Engineer: This site mixes exposed hydrophobic side chains, including isoleucines and a tryptophan, with acidic and basic ones. How does a nanobody cover the greasy parts while satisfying the charges beside them? The target is a HicA family addiction module toxin from unclassified Elusimicrobiota.

Target sequence: MRITPVKTSKIKKLLERHGWVKDRQNGSHIAYIKDNEPRPIIVIDESETDKWLVKQIMGRLNLSKHHFYQEIRKL

Starting nanobody: QVQLQESGGGLVQAGGSLRLSCAASGNPRSIEYMGWYRQAPGKEREFVAAIVGKSMTYYADSVKGRFTISRDNAKNTVYLQMNSLKPEDTAVYYCASYLGMYWGQGTQVTVSS

A model of the two together, with the target as the first chain:
Amino acid sequence: MRITPVKTSKIKKLLERHGWVKDRQNGSHIAYIKDNEPRPIIVIDESETDKWLVKQIMGRLNLSKHHFYQEIRKL
Amino acid sequence: QVQLQESGGGLVQAGGSLRLSCAASGNPRSIEYMGWYRQAPGKEREFVAAIVGKSMTYYADSVKGRFTISRDNAKNTVYLQMNSLKPEDTAVYYCASYLGMYWGQGTQVTVSS
């Protein structure tokens, strides 16, 4: 199973479902934060989130490829 | 491609200060998200500080109030000002860009008691 780009709107919804909230935005960079997580998750505010950033977010959320895309399809 | 080069590490007594630099070359947009991480012997690499855009900064709890991350866009350089250094700050410090897509080689910081 290959990691493919994902619509950024779905990435934002996925982060919110996992307890991450938008903190601030500067230009195209949106920072999401969560209690007891000092390092933010950064989303690029473009129509699609590229596969490298998808992979990083998947790892940060501790999701397998299967579960990640299963959630994305529902969003 | 982006290349990152850290500098400014060294040996310093507890209570002292150091300023680390991370010079970026290649794609200038790659420095819009820059972070500092550190790794002590036998430990996992841990997050220290990040700067996003001009002034959005984030810090690990262990360094808040003592460390300041900043940037100079004209020089494509990010800095980590480290004040009130403690022996537990001893580590190799790495800068990273684009959420860890690019890493520098690291610079050693040693804080003696």

Analyst: Every structure and binding outcome here comes from prediction, with nothing measured. Numbering runs sequentially along each chain, not by an antibody scheme. Substitutions are always in the binder, and each step is compared with the current lead, initially the starting nanobody.

Engineer: Take Tyr58→Arg/Leu99→Ser. In CDR2, Tyr58 hydrogen-bonds to target Asp23 and rests on Ala31, Ile33 and Pro40. In CDR3, Leu99 touches target Ile42.

Analyst: The pair underperforms badly in silico, and no reliable pose emerges. Both substitutions put polar groups against hydrophobic surface, which may be the cost.

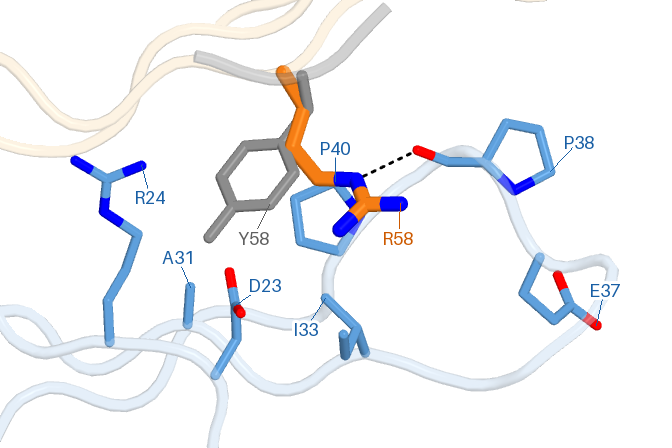
Tyr58→Arg near target Asp23, Ala31, Ile33 and Pro40, with the old side chain gray, the new one orange and target residues blue. In every panel, a dashed line is a polar contact in that particular model; the description keeps to bonds found in a majority of the models.

Engineer: What about Gly53→Leu/Met56→Leu/Tyr98→Phe/Leu99→Phe? Gly53 grazes target Asn26, and Met56 lies along target Arg24, Gln25 and Asn26. Tyr98 hydrogen-bonds to target Asp50 and touches Trp52, while Leu99 meets target Ile42.

Analyst: It comes out far behind in the prediction, with its placement uncertain. Added bulk or the missing hydroxyl could be responsible.

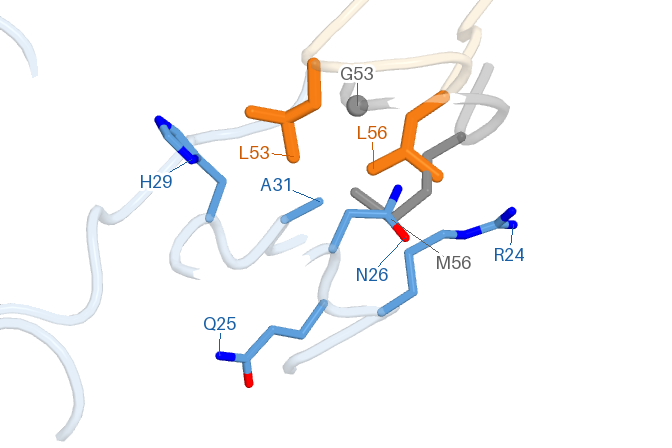
Met56→Leu and Gly53→Leu beside target Arg24, Gln25 and Asn26.

Engineer: And Glu32→Tyr/Met56→Asp? Glu32, in CDR1, hydrogen-bonds to target His29, and Met56 covers the target's Arg24 to Asn26 stretch.

Analyst: This also underperforms heavily, without a dependable pose. Aspartate lacks methionine's reach and might be repelled by target Asp23, though Tyr32 may contribute.

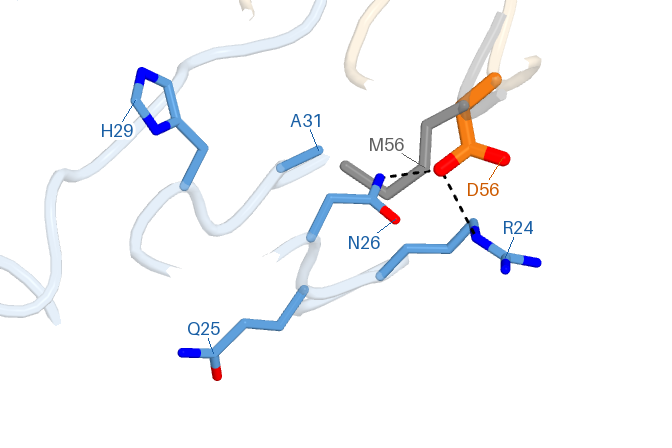
Met56→Asp near target Arg24, Gln25 and Asn26.

Engineer: Next is Arg29→Lys/Glu32→Ile/Met101→Lys. Arg29 brushes target Ser28 and Glu46, Glu32 bonds to target His29, and Met101 leans on target Trp52.

Analyst: The variant comes out ahead and becomes the current lead. Ile32 lies against target His29, Lys29 just reaches it, and Lys101 keeps the tryptophan contact, although binder Val52 leaves target Ile42. Packing apparently can replace the hydrogen bond at 32, and lysine's long chain suits an aromatic face, but the credit is shared.

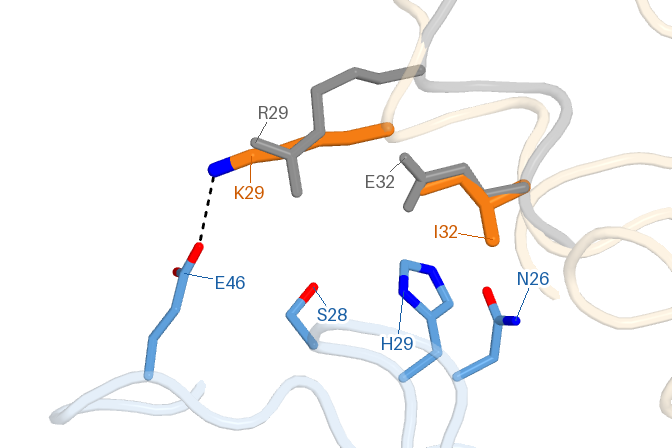
Glu32→Ile and Arg29→Lys around target Ser28, His29 and Glu46.

Engineer: How about Ser55→Pro/Tyr58→Phe/Tyr98→Phe? Ser55 skims target Arg24, and the tyrosines hydrogen-bond to target Asp23 and Asp50, respectively.

Analyst: It falls far behind in the prediction. Phe58 keeps target Ala31 and Pro40 but loses Asp23 and Ile33, Phe98 finds no stable partner, and Pro55 grazes target Asn26. The hydroxyls plausibly help seat the rings, though proline also constrains CDR2.

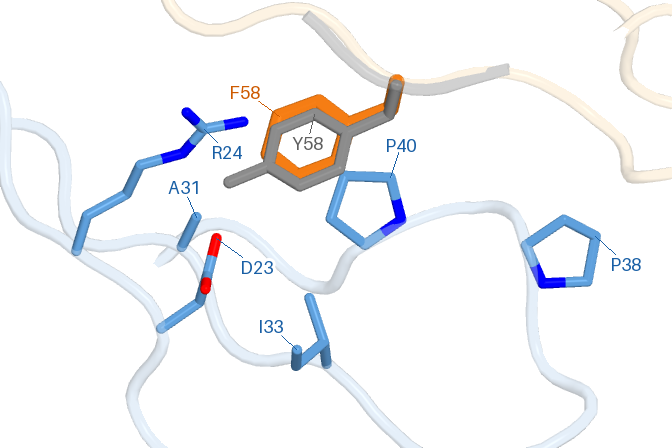
Tyr58→Phe among target Asp23, Ala31, Ile33 and Pro40.

Engineer: Consider Tyr33→Leu/Tyr58→Pro. Tyr33 rests on target Ile42, while Tyr58 spans target Asp23 and the hydrophobic patch beside it.

Analyst: The design underperforms by a wide margin and has no trustworthy pose. Proline offers neither tyrosine's reach nor its hydroxyl, and may distort the strand.

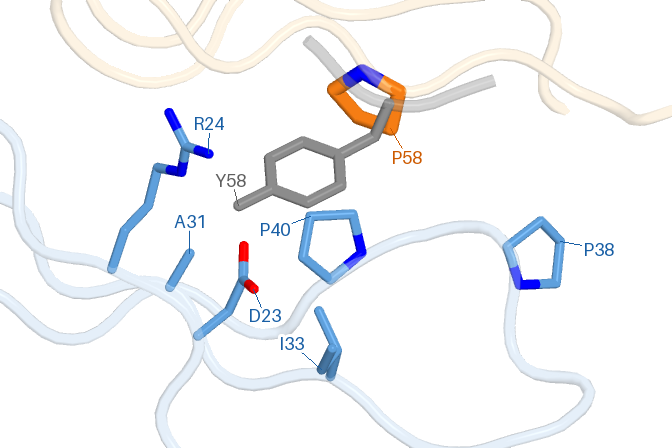
Tyr58→Pro near target Asp23, Ile33 and Pro40.

Engineer: What of Tyr33→Arg/Met56→Val, where the old residues touch target Ile42 and the Arg24 to Asn26 stretch, respectively?

Analyst: Far behind again, with the docking unresolved. Arginine brings charge to a hydrophobic spot, and valine may be too short for its stretch.

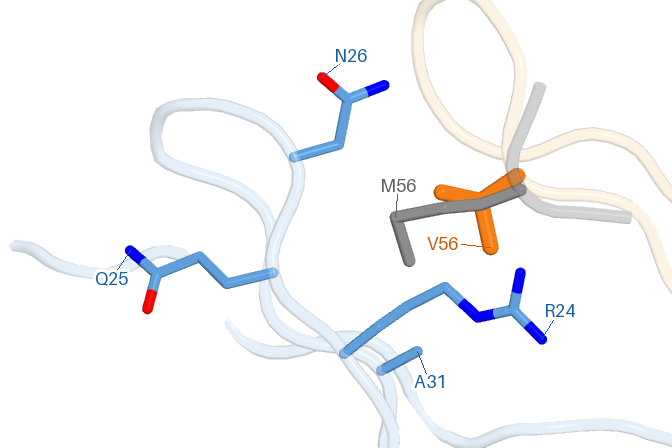
Met56→Val beside target Arg24, Gln25 and Asn26.

Engineer: Now Lys29→Gly/Tyr33→Lys/Tyr58→Leu. Lys29 hardly touches target His29, Tyr33 covers target Ile42, and Tyr58 bonds to target Asp23.

Analyst: In silico it underperforms severely, leaving no credible pose. Leucine is hydrophobic but cannot bond to the aspartate, and a charge near target Ile42 may add to the trouble.

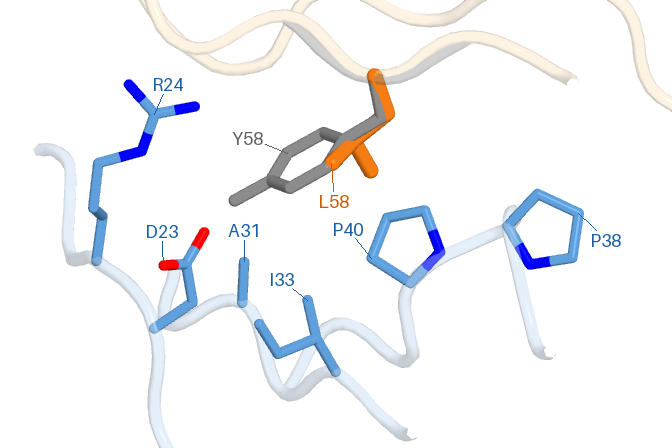
Tyr58→Leu near target Asp23, Ala31, Ile33 and Pro40.

Engineer: And Val52→Ile/Gly100→Asp? Val52 contacts target His29, while Gly100 has no consistent partner.

Analyst: This pair outperforms the current lead in silico and replaces it. Ile52 reaches target Asn26 and Ile42 as well as His29, and Asp100 forms a salt bridge with target Arg39. Fuller packing and charge pairing could both contribute.

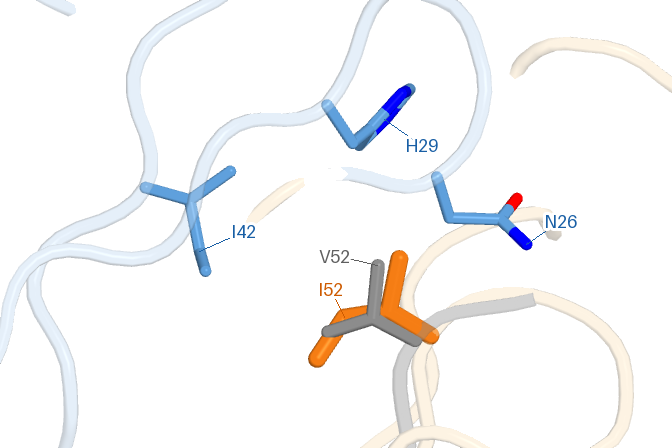
Val52→Ile among target Asn26, His29 and Ile42.

Engineer: Then Tyr33→Thr/Leu99→Asp. Tyr33 sits on target Ile42. Leu99 now touches target Ile42, Ile44, Trp52 and Leu53, and its backbone bonds to target Gln56.

Analyst: The prediction puts it ahead, so both substitutions carry forward. Thr33 keeps target Ile42 and adds a hydrogen bond to His29. Asp99 touches target Trp52 and Leu53 but sits near the like-charged Asp50. Binder Tyr98 takes up target Ile42 and Ile44, and framework Phe47 gains target Pro40. Smaller residues may allow a repacking that outweighs the repulsion.

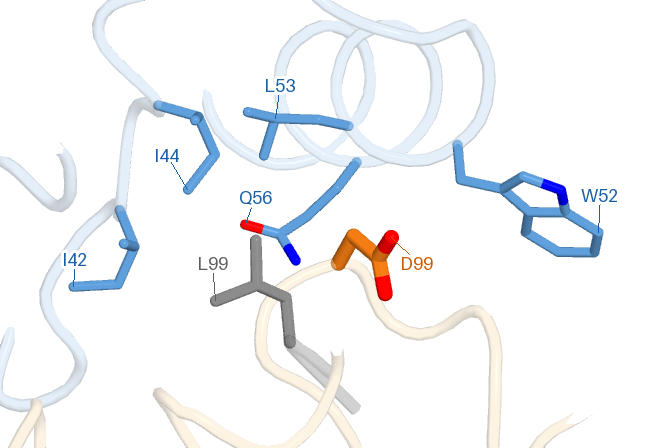
Leu99→Asp near target Ile42, Ile44, Trp52 and Leu53.

Engineer: What happens with Ser55→Thr/Asp99→Ala? Ser55 has no lasting contact, and Asp99 lies against target Trp52 and Leu53, close to Asp50.

Analyst: It comes out far behind, with no convincing pose. Removing a like charge would seem helpful, so the contacts don't explain this.

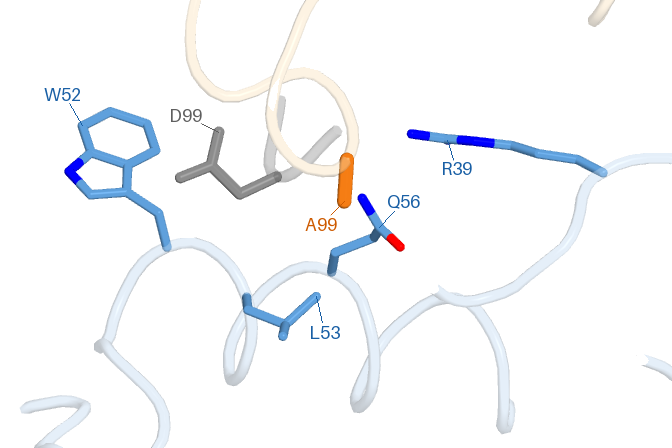
Asp99→Ala near target Trp52, Leu53 and Gln56.

Engineer: Take Lys29→Arg/Met56→Arg. Lys29 currently holds nothing steadily, and Met56 runs along target Arg24, Gln25 and Asn26.

Analyst: The variant underperforms in silico. Arg29 makes a backbone hydrogen bond with target His29, and Arg56 forms a salt bridge with target Asp23 while lying against the like-charged Arg24. Binder Thr57 and Tyr58 lose hydrogen bonds to target Arg24. In this setting, the gains may not repay that disruption and the lost methionine packing.

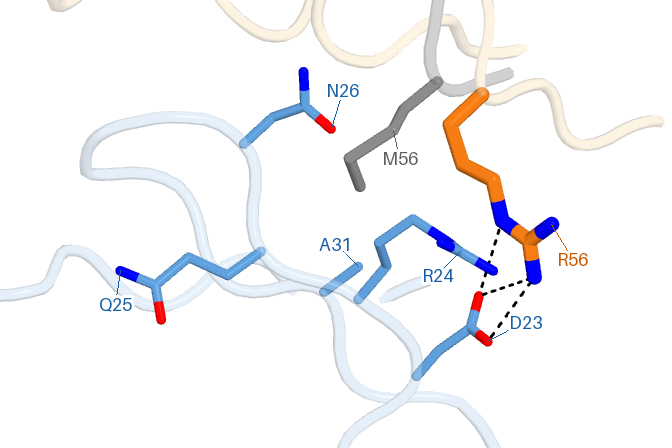
Met56→Arg beside target Asp23 and Arg24.

Engineer: And Thr33→Tyr/Asp100→Gly? Thr33 bonds to target His29 and touches Ile42, while Asp100 pairs with target Arg39 and bonds to Gln56.

Analyst: These reversions come out behind. Tyr33 retains only target Ile42, Gly100 makes no steady contact, and framework Tyr37 loses its hydrogen bond to target Arg39. Binder Tyr98 gains contacts, but the lost polar bonds seem to matter more.

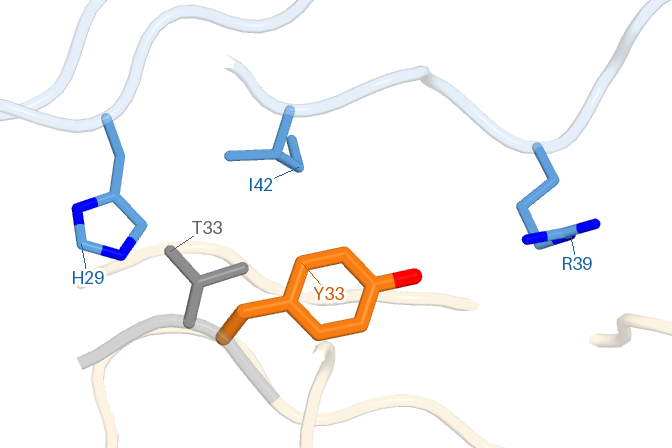
Thr33→Tyr near target His29, Arg39 and Ile42.

Engineer: Next, Ile52→Pro/Gly53→Ser/Tyr58→Arg/Tyr98→Arg. Ile52 touches target His29 and Ile42, and Gly53 grazes target Asn26. Tyr58 bonds to target Asp23 and Arg24, and Tyr98 covers target Ile42, Ile44 and Leu53.

Analyst: It underperforms drastically, and the pose is indeterminate. Trading aromatic rings for charges over hydrophobic patches is probably costly, as may be proline in CDR2.

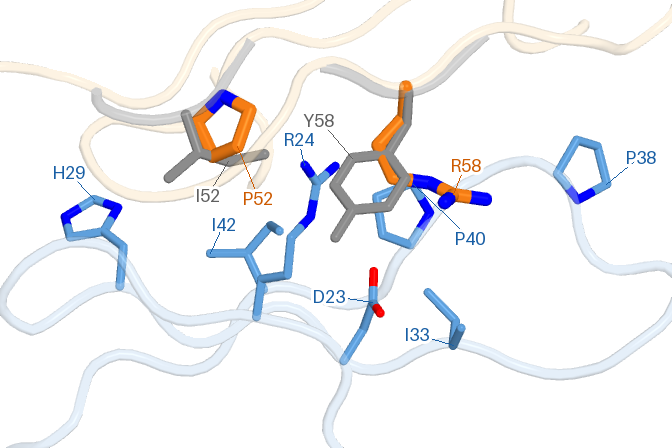
Tyr58→Arg and Ile52→Pro near target Asp23, His29, Pro40 and Ile42.

Engineer: How about Gly53→Pro/Tyr59→Trp/Asp99→Ser? Gly53 and Tyr59 just brush target Asn26 and Pro38, respectively, and Asp99 meets target Trp52 and Leu53.

Analyst: The prediction places it far behind. Pro53 gains a backbone hydrogen bond with target Asn26, but Trp59 remains peripheral and Ser99 only skims its neighbors. Binder Phe47, Met56 and Thr57 also lose contacts, suggesting a looser fit overall.

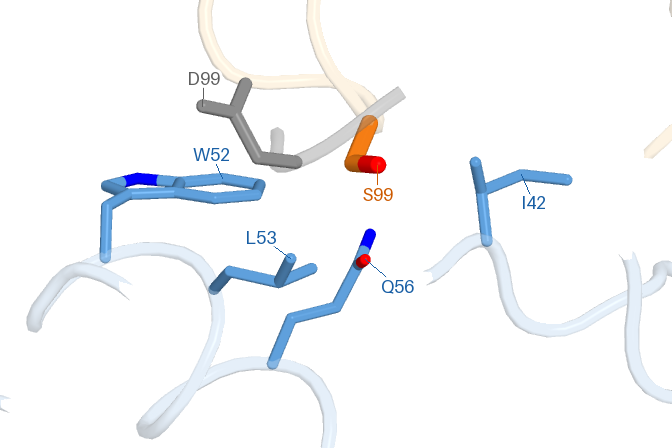
Asp99→Ser near target Ile42, Trp52, Leu53 and Gln56.

Engineer: Consider Tyr58→His/Tyr59→Asn/Asp100→Trp. Tyr58 bonds to target Asp23 and Arg24, Tyr59 grazes target Pro38, and Asp100 pairs with target Arg39.

Analyst: This underperforms greatly, without a settled pose. Histidine is shorter than tyrosine and tryptophan cannot form the salt bridge, so separate anchors may be weakened together.

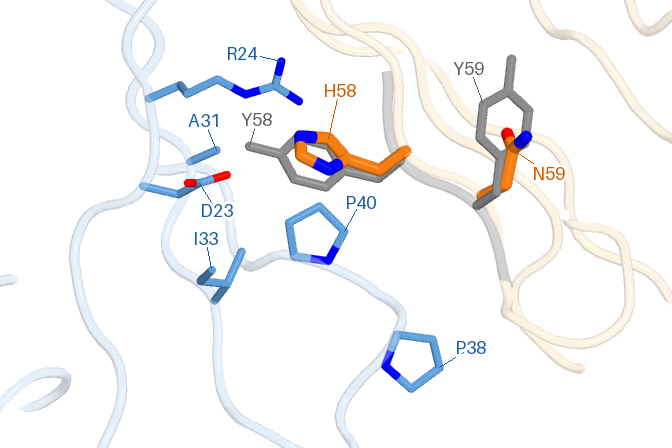
Tyr58→His and Tyr59→Asn near target Asp23, Arg24, Pro38 and Pro40.

Engineer: What about Ile52→Leu/Ser55→Thr/Met56→Arg/Asp99→Ala? Ile52 touches target His29 and Ile42, and Ser55 is free. Met56 follows target Arg24 to Asn26, and Asp99 sits on target Trp52 and Leu53, near Asp50.

Analyst: The combination outperforms in silico and becomes the current lead. Leu52 covers target Arg24, Gln25, Asn26 and His29, while Arg56 pairs with target Asp23, still beside Arg24. Ala99 touches target Ile42 and Trp52 and bonds through its backbone to Gln56. Thr55 stays free. Thr55, Arg56 and Ala99 all appeared in variants that fell behind, so context matters. Perhaps Leu52 supplies the packing that methionine gives up, though no variant isolates it.

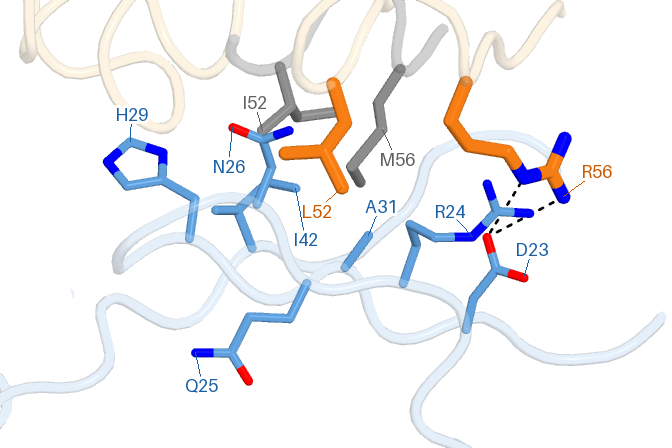
Ile52→Leu and Met56→Arg near target Asp23, Arg24, Gln25, Asn26 and His29.

Engineer: And Thr33→Asn/Tyr58→Val? Thr33 engages target His29 and Ile42, and Tyr58 holds target Asp23, Ala31, Ile33 and Pro40.

Analyst: It comes out far behind, and the nanobody docks differently. Asn33 bonds to target Gln56 and the backbone of Trp52, while Val58 only brushes target Ser28, His29 and Ile44. The old residues probably helped fix the orientation.

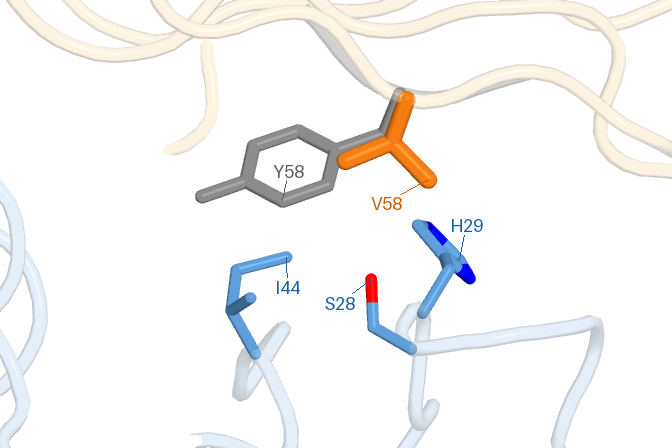
Tyr58→Val with target Ser28, His29 and Ile44.

Engineer: Take Thr33→Tyr/Leu52→Ile/Ala99→Leu/Lys101→Met. Thr33 bonds to target His29, and Leu52 covers target Arg24 to Asn26 plus His29. Ala99 touches target Ile42 and Trp52, and Lys101 also meets that tryptophan.

Analyst: The design underperforms sharply, with no reliable placement. Each residue served in an earlier lead, but restoring bulk at 33 and 99 may crowd the repacked interface, and Ile52 may complement Arg56 less well.

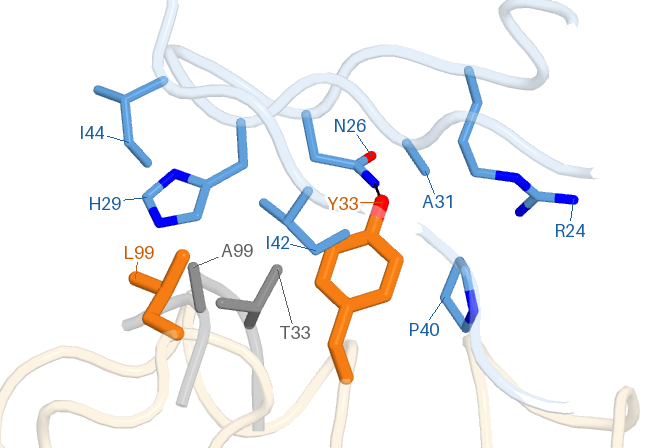
Ala99→Leu and Thr33→Tyr near target His29, Ile42 and Ile44.

Engineer: Which design is best overall?

Analyst: The lead that introduced Leu52, which comes out far ahead of the start, with a confidently predicted interface. It carries Arg29→Lys/Glu32→Ile/Tyr33→Thr/Val52→Leu/Ser55→Thr/Met56→Arg/Leu99→Ala/Gly100→Asp/Met101→Lys.

Final sequence: QVQLQESGGGLVQAGGSLRLSCAASGNPKSIITMGWYRQAPGKEREFVAAILGKTRTYYADSVKGRFTISRDNAKNTVYLQMNSLKPEDTAVYYCASYADKYWGQGTQVTVSS

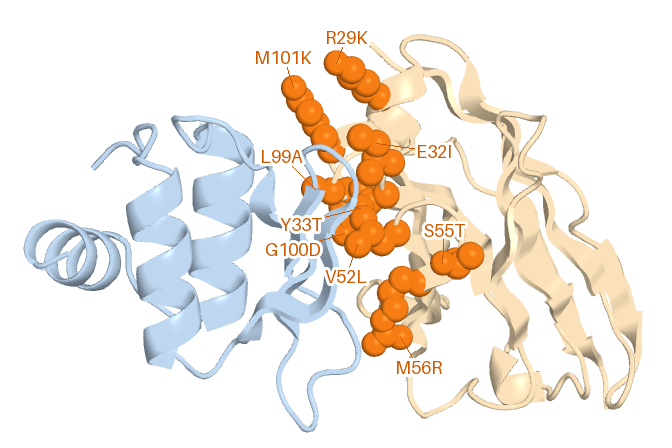
The whole final complex, with the target pale blue, the binder pale orange and side chains that differ from the start as orange spheres.

Engineer: So what does this target want from a binder?

Analyst: The predictions favor tyrosine at binder position 58, with its hydroxyl on target Asp23 and its ring over Ala31, Ile33 and Pro40. Every variant replacing it falls far behind, though always with other substitutions present. Around target His29, they favor aliphatic Ile32 and Leu52, plus a small hydrogen-bonding Thr33 that also touches target Ile42. Target Trp52 is covered by aromatic Tyr98, small Ala99 and long-chained Lys101.

Charges do best with a partner. Binder Asp100 pairs with target Arg39, which framework Tyr37 and Phe47 also hold. Binder Arg56 pairs with target Asp23, but comes out ahead only in the design containing Leu52. The predictions argue against prolines in CDR2, shorter side chains at 56, positive charges at 33 or 98, and restoring bulk at 33 and 99 once the interface has repacked.